The binder covers an exposed strand of a Bacteroidota nucleotidyltransferase, along with nearby hydrophobic side chains and loops rich in charged residues. It is a 94-residue minibinder that pairs a short strand of its own with the target's.

Target sequence: MSFFGKTHKRIIQKFLDEEVEFVLMGGHAAVFYGVRRTTADIDILVKPTLANGERIMKAFKALKLDTSGIAPEDFASQNVFTFGMEPDAVDILTYTIGLDVETVFRNAQVHKIDDLKLKVIDLRDLLKNKESLNRKDEKGLVDQQDILALRRILKMK

Starting binder sequence: EKYFFYFILRSPEEAEVMKKVMREVKKLMEELLKEGKDPEDIAKEAVSQFRKDLEKEAKKESKGNKEFEKNLEEEFKKREKELLKFFLDFLKSQ

A model of the two together, with the target as the first chain:
């Protein structure tokens, strides 16, 4: 049973091939740590530098994506990129709520998932990120459930 | 591959609005396809409905922040033609 969907694996593989600096976060990271729920889109934090933006553009071109509306500089600014539709949706973020990006990258650890070696946000950083979100309605309820689950998981370590 | 469509947004909140509207319009497209309607007609209707739903949802979530509404409207207008192609590709893949 694959952890990632086919489309998500394809994107992650190309990011690895082009040496994009990225970290898995959000719902997939929560599930990776043992939160028992489904999640659809994948959240990827990228290092917000021009050099990394150029690597991302190369990965997009290798994926044969229309990049006419994107420049490498867009990845060096505070942006959120949404790609596709569920269940293949991907969010690429250049910043995090509650933590700076440098801290997230410094603490992230490499894990092997589905034969892919990629960085996953540290458990404590994921928790801090979730605690810093002030989302309302259904998203806020999911965040609160994740916070409780992650606190329990952290205690068992 | 045209199945990989994107928007560039300035905040997670803007992204959530776009994704919500996308999810709702996907359901509409699937329903119309089951009714036997032509994929090109469905795609055009879906883009029109996307614009309407986006405007409504953006106003609801903006809390009076006109920049929020403007950002979403501008990104939709920028990507509208590519969205039509993306919807058509999706419908043909079903």
């Amino acid at each position: 049973m694959s952890f990632f969907g086919k489309t998500h694996k394809r994107i992650i593989q190309k990011f690895l091939d082009e040496e994009v600096e990225f970290v898995l976060m959000g719902g997939h990271a929560a599930v990776f740590y043992g939160v028992r729920r489904t999640t659809a889109d994948i959240d990827i934090l990228v290092k917000p530098t021009l050099a990394n933006g150029e690597r991302i553009m190369k990965a997009f071109k290798a994926l044969k994506l229309d990049t006419s509306g994107i420049a490498p500089e867009d990845f060096a600014s505070q942006n959120v990129f949404t790609f596709g539709m569920e269940p293949d949706a991907v969010d690429i973020l250049t910043y995090t709520i509650g933590l700076d990006v440098e801290t997230v990258f410094r603490n992230a650890q490499v894990h092997k998932i589905d034969d892919l070696k990629l960085k996953v946000i540290d458990l404590r950083d994921l928790l801090k990120n979730k605690e810093s979100l002030n989302r309302k309605d259904e998203k806020g309820l999911v965040d609160q459930q994740d916070i409780l689950a992650l606190r329990r998981i952290l205690k068992m370590k | 591959e045209k199945y990989f469509f994107y928007f560039i947004l300035r905040s997670p909140e803007e992204a959530e609005v776009m994704k919500k509207v996308m999810r709702e319009v996907k359901k509409l497209m699937e329903e119309l396809l089951k009714e036997g309607k032509d994929p090109e007609d469905i795609a055009k209707e879906a883009v029109s409905q996307f614009r309407k739903d986006l405007e409504k949802e953006a106003k609801k979530e903006s809390k009076g922040n006109k920049e929020f509404e403007k950002n979403l409207e501008e990104e939709f207008k920028k990507r509208e033609k590519e969205l039509l192609k993306f919807f058509l590709d999706f419908l043909k893949s079903q």

All structures here are modelled, and every effect on binding comes from a calculation rather than a measurement. Each design makes one replacement in the parent, the best binder so far.

Problem: Binder strand residue F7 makes a backbone hydrogen bond with target T82. What does F7Y do?

Solution: Predicted affinity is much lower. The backbone bond survives, so the contacts leave the cost of the added hydroxyl unexplained.

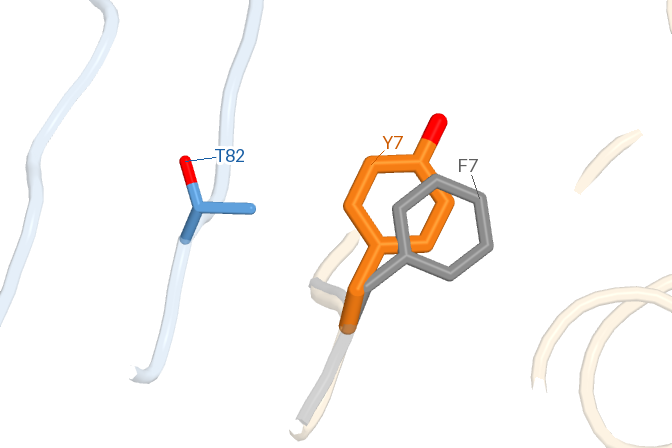
F7Y beside target T82, with the old side chain gray, the new one orange and target residues blue. Here and below, any dashes link polar atoms that lie close in one sampled model; the text goes by what most predictions agree on, which may be fewer bonds.

Problem: F90, in the binder's third helix, rests against target M85. How does F90D fare?

Solution: The calculation disfavors it. D90 has no lasting target contact, probably because a short, charged side chain is a poor partner for methionine.

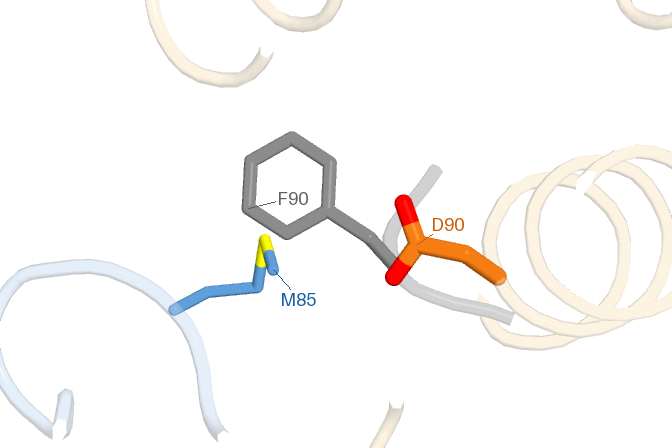
F90D beside target M85.

Problem: Binder strand residue I8 lies against target I70, N79 and F81. What follows from I8K?

Solution: Predicted affinity is higher, and this design becomes the parent. K8 gives up I70, keeps N79 and F81, and forms a salt bridge with target D74. Lysine likely suits the site because its carbon chain packs while its tip reaches the acid.

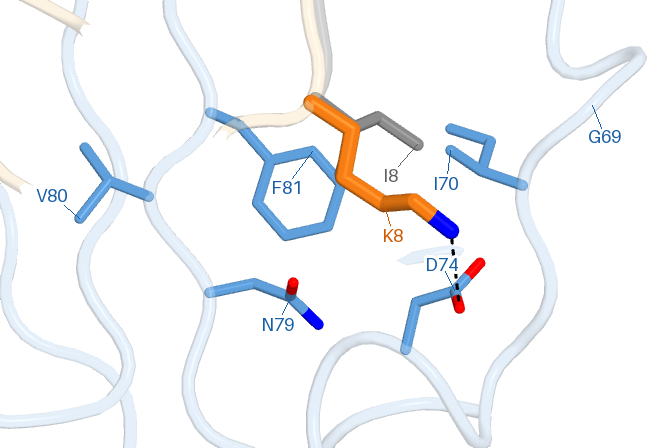
I8K among target I70, D74, N79 and F81.

Problem: Binder K8 now touches target D74, N79 and F81. What happens with K8F?

Solution: It is strongly disfavored by the calculation, so K8 stays. The ring touches the same three residues but cannot form the salt bridge, suggesting that charge matters more here than hydrophobic bulk.

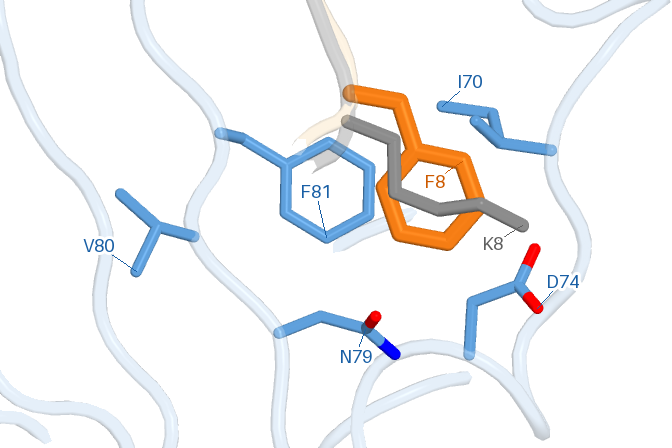
K8F near target D74, N79 and F81.

Problem: Binder loop residue Y6 contacts target I70 and F83 and hydrogen-bonds to the backbone of S68. How does Y6I compare?

Solution: The calculation favors it, and it joins I8K in the parent. I6 loses the hydrogen bond but reaches target F60, L65 and F81 as well as I70 and F83. A compact, branched side chain appears to fit deeper into this hydrophobic pocket.

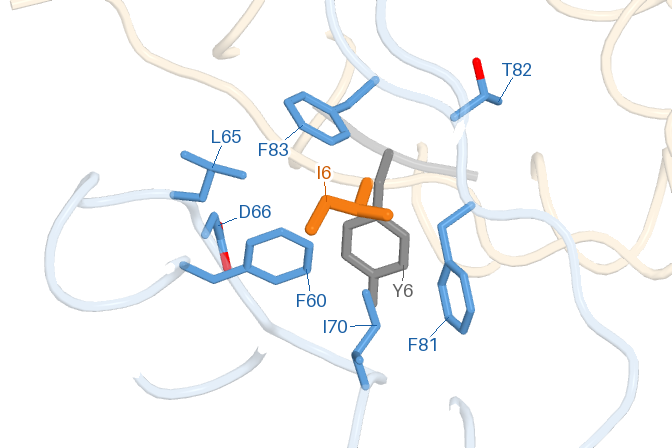
Y6I among target F60, L65, I70, F81 and F83.

Problem: Binder I6 sits among those five hydrophobic target residues. What does I6F do?

Solution: Predicted affinity falls sharply, and I6 is retained. Of the five, F6 touches only I70 and F83, as tyrosine did. Both rings miss the rest of the pocket, which points to shape as the obstacle.

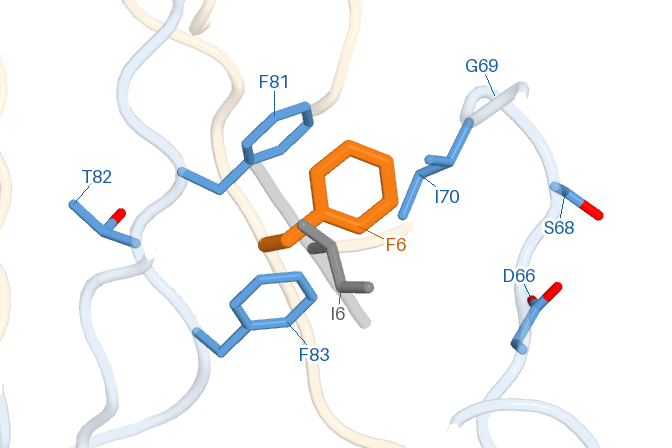
I6F near target I70, F81 and F83.

Problem: The binder's R10, just past its strand, hydrogen-bonds through its backbone to target Y95. What comes of R10L?

Solution: The calculation strongly disfavors it. That bond persists, while binder Y3 and F4 lose contacts with target D66. Those distant changes may contribute, but no local contact explains the result.

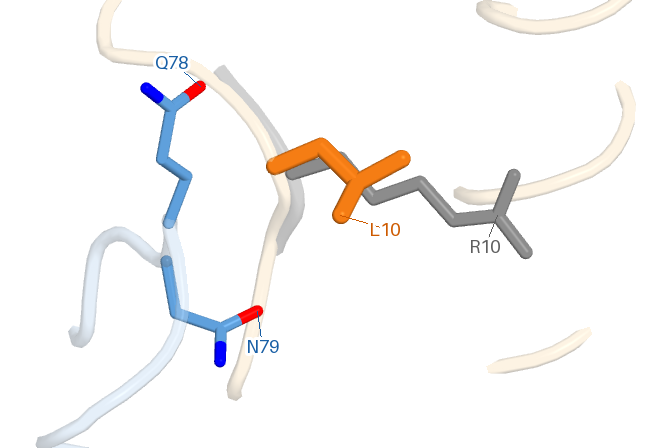
R10L beside target Q78 and N79.

Problem: Binder strand residue L9 pairs its backbone with target V80. How does L9S fare?

Solution: Predicted affinity is far lower. S9 keeps the pairing, though binder Y3 and F4 again lose bonds to target D66. A small polar residue may support the strand less well than leucine.

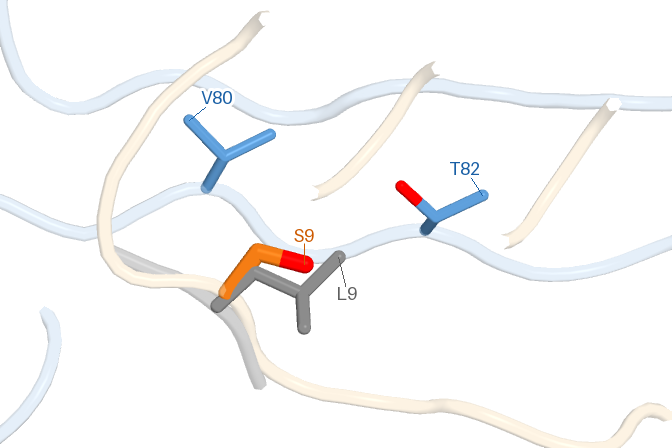
L9S beside target V80 and T82.

Problem: R23, in the binder's first helix, forms a salt bridge with target E86. What is the effect of R23Y?

Solution: This design is disfavored by the calculation. Y23 only grazes target M85, which probably does not repay the lost charge pair.

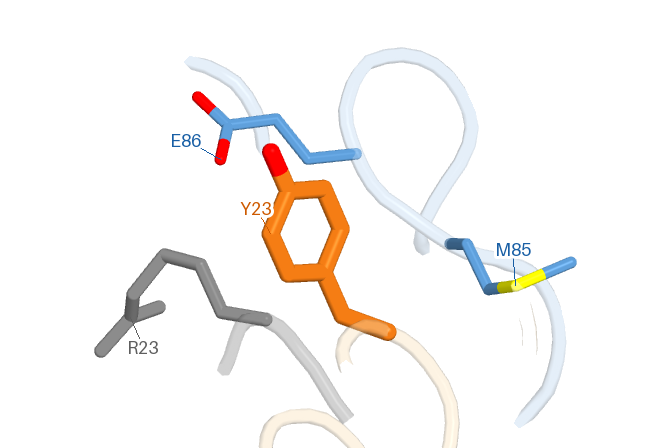
R23Y near target M85 and E86.

Problem: In the parent, the binder's terminal E1 forms a salt bridge with target R10. What does E1Q change?

Solution: Predicted affinity drops steeply. Q1 finds no stable partner, and neighboring binder residues lose bonds to target D66. Since glutamine is similar in size, the negative charge likely helps anchor this end.

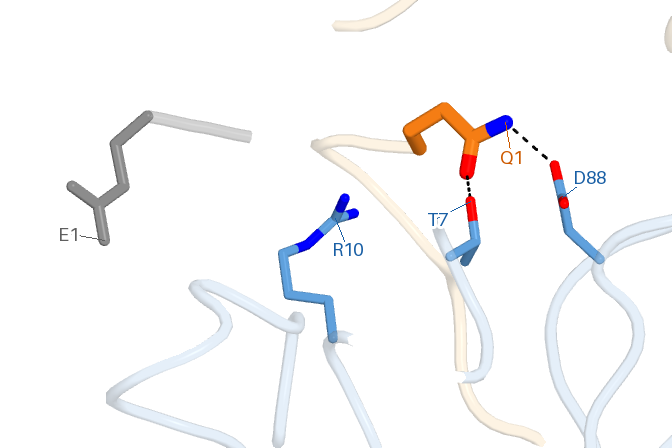
E1Q near target T7, R10 and D88, with the old binder overlaid on the new pose.

Problem: F86, in the binder's third helix, lies over target G84 and M85. How does F86Y compare?

Solution: Predicted affinity is essentially unchanged, and the parent keeps F86. Y86 holds both contacts and adds a hydrogen bond to the M85 backbone, which may merely offset the cost of taking the hydroxyl out of water.

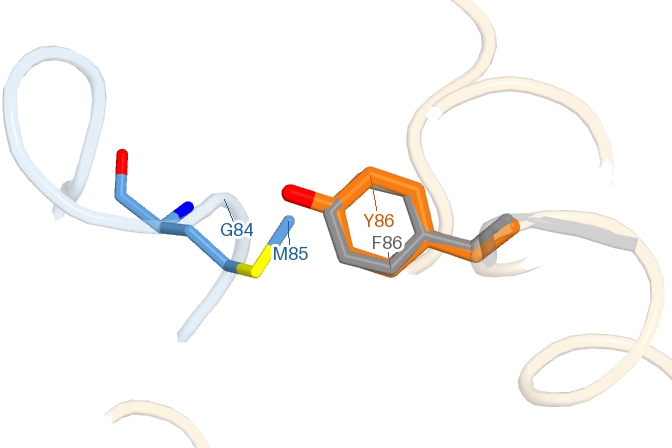
F86Y beside target G84 and M85.

Problem: Binder loop residue F5 lightly brushes target D66, T82, F83 and G84. What follows from F5K?

Solution: The calculation disfavors it by a wide margin. K5 skims only D66, and binder Y3 and F4 lose their bonds to that residue. The ring may help position the loop despite its faint target contacts.

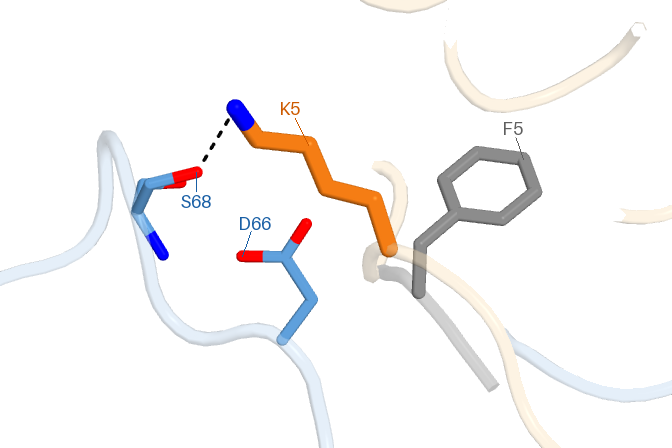
F5K near target D66 and S68.

Problem: P12 begins the binder's first helix and leans on target V80. What happens with P12S?

Solution: The calculation shows no real preference, so P12 stays. S12 hydrogen-bonds to target Y95, while binder R10 shifts its backbone bond from Y95 to target Q78. Gains and losses seem to cancel.

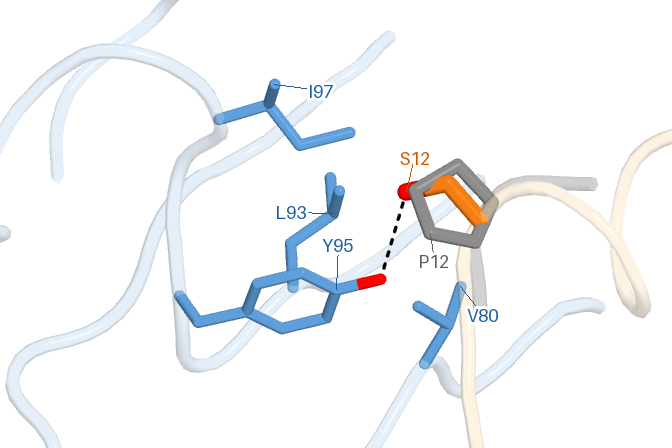
P12S among target V80, L93, Y95 and I97.

Problem: In the current parent, binder F7 both packs against target T82 and pairs with its backbone. What does F7Y do in this setting?

Solution: Predicted affinity is again much lower. Y7 keeps both contacts, while binder R79 and F87 lose packing against target S68 and M85, respectively. The hydroxyl seems unwelcome in either parent, for no evident local reason.

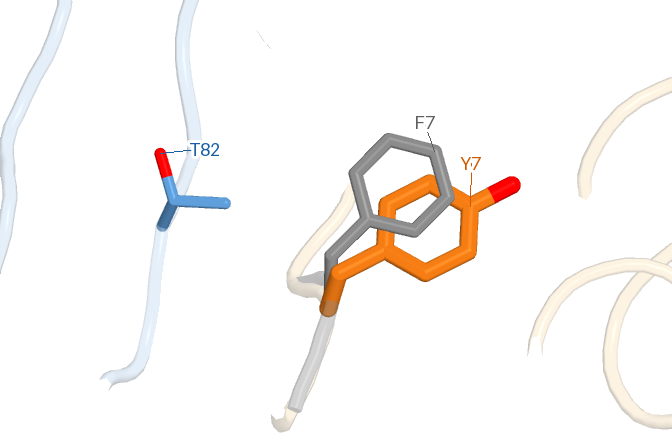
F7Y next to target T82.

Problem: Binder E1 pairs with the charge of target R10. How does E1V fare?

Solution: Predicted affinity is lower. V1 makes no persistent contact, binder K2 loses its salt bridge with target D88, and binder Y3 trades target D66 for E86. As with glutamine, removing the charge plausibly unsettles the terminus.

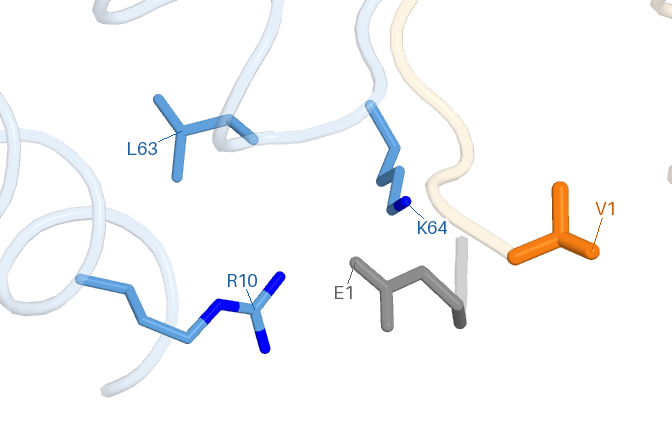
E1V near target R10, L63 and K64.

Problem: Binder loop residue K2 forms a salt bridge with target D88. What comes of K2Y?

Solution: Predicted affinity is about the same, and the parent stands. Y2 just brushes target M85, so the lost salt bridge apparently contributes little, or is offset by shifts nearby.

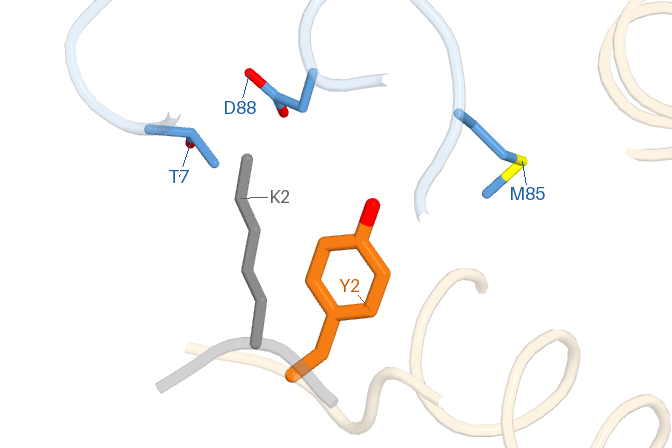
K2Y near target T7, M85 and D88.

Problem: S11, in the loop before the binder's first helix, makes glancing contact with target V80 and Y95. What is the effect of S11D?

Solution: It is heavily disfavored by the calculation. D11 has the same faint contacts, while binder Y3 loses its hold on target D66. A charge beside V80 and Y95 may be costly, but the contacts do not settle the cause.

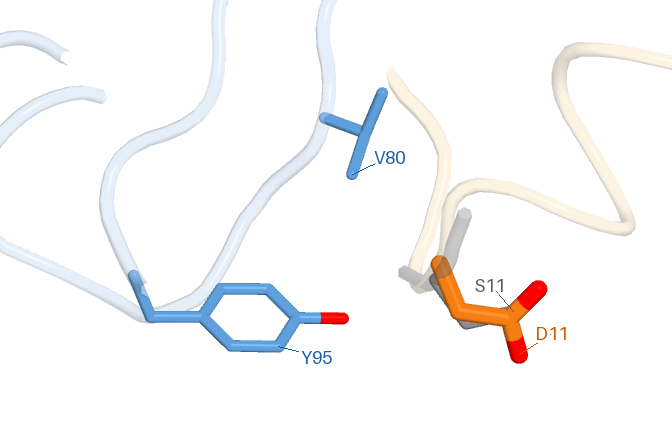
S11D beside target V80 and Y95.

The best design overall is Y6I+I8K, with a confidently modelled interface and much higher predicted affinity than the starting binder.

Final binder sequence: EKYFFIFKLRSPEEAEVMKKVMREVKKLMEELLKEGKDPEDIAKEAVSQFRKDLEKEAKKESKGNKEFEKNLEEEFKKREKELLKFFLDFLKSQ

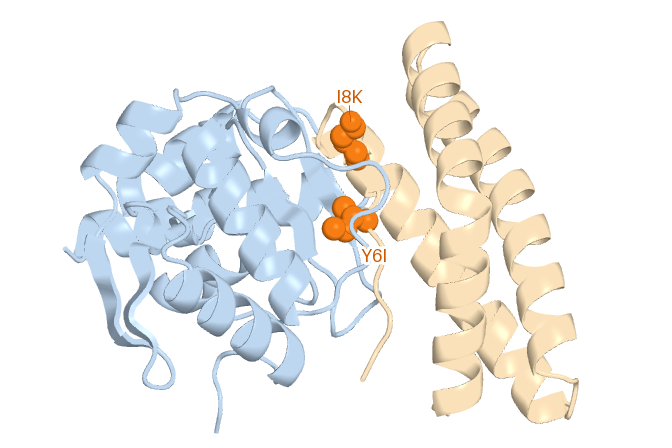
The whole final complex, with the target pale blue, the binder pale orange and the side chains that differ from the start as orange spheres.

Against this target, the predictions favor a binder strand paired with target V80 and T82, with isoleucine at binder position 6 to fill the hydrophobic pocket and lysine at position 8 to reach target D74. They also favor an acid at position 1 facing target R10, arginine at 23 facing target E86, and hydrophobic cover for target M85, notably from binder F90.

The calculations tolerate tyrosine at binder positions 2 and 86 and serine at 12, without gain. They argue against aromatic rings at 6 and 8, tyrosine at 7 and aspartate at 90. They also prefer binder F5, L9, R10 and S11 to the replacements tried, even though these residues meet the target only lightly or through the backbone.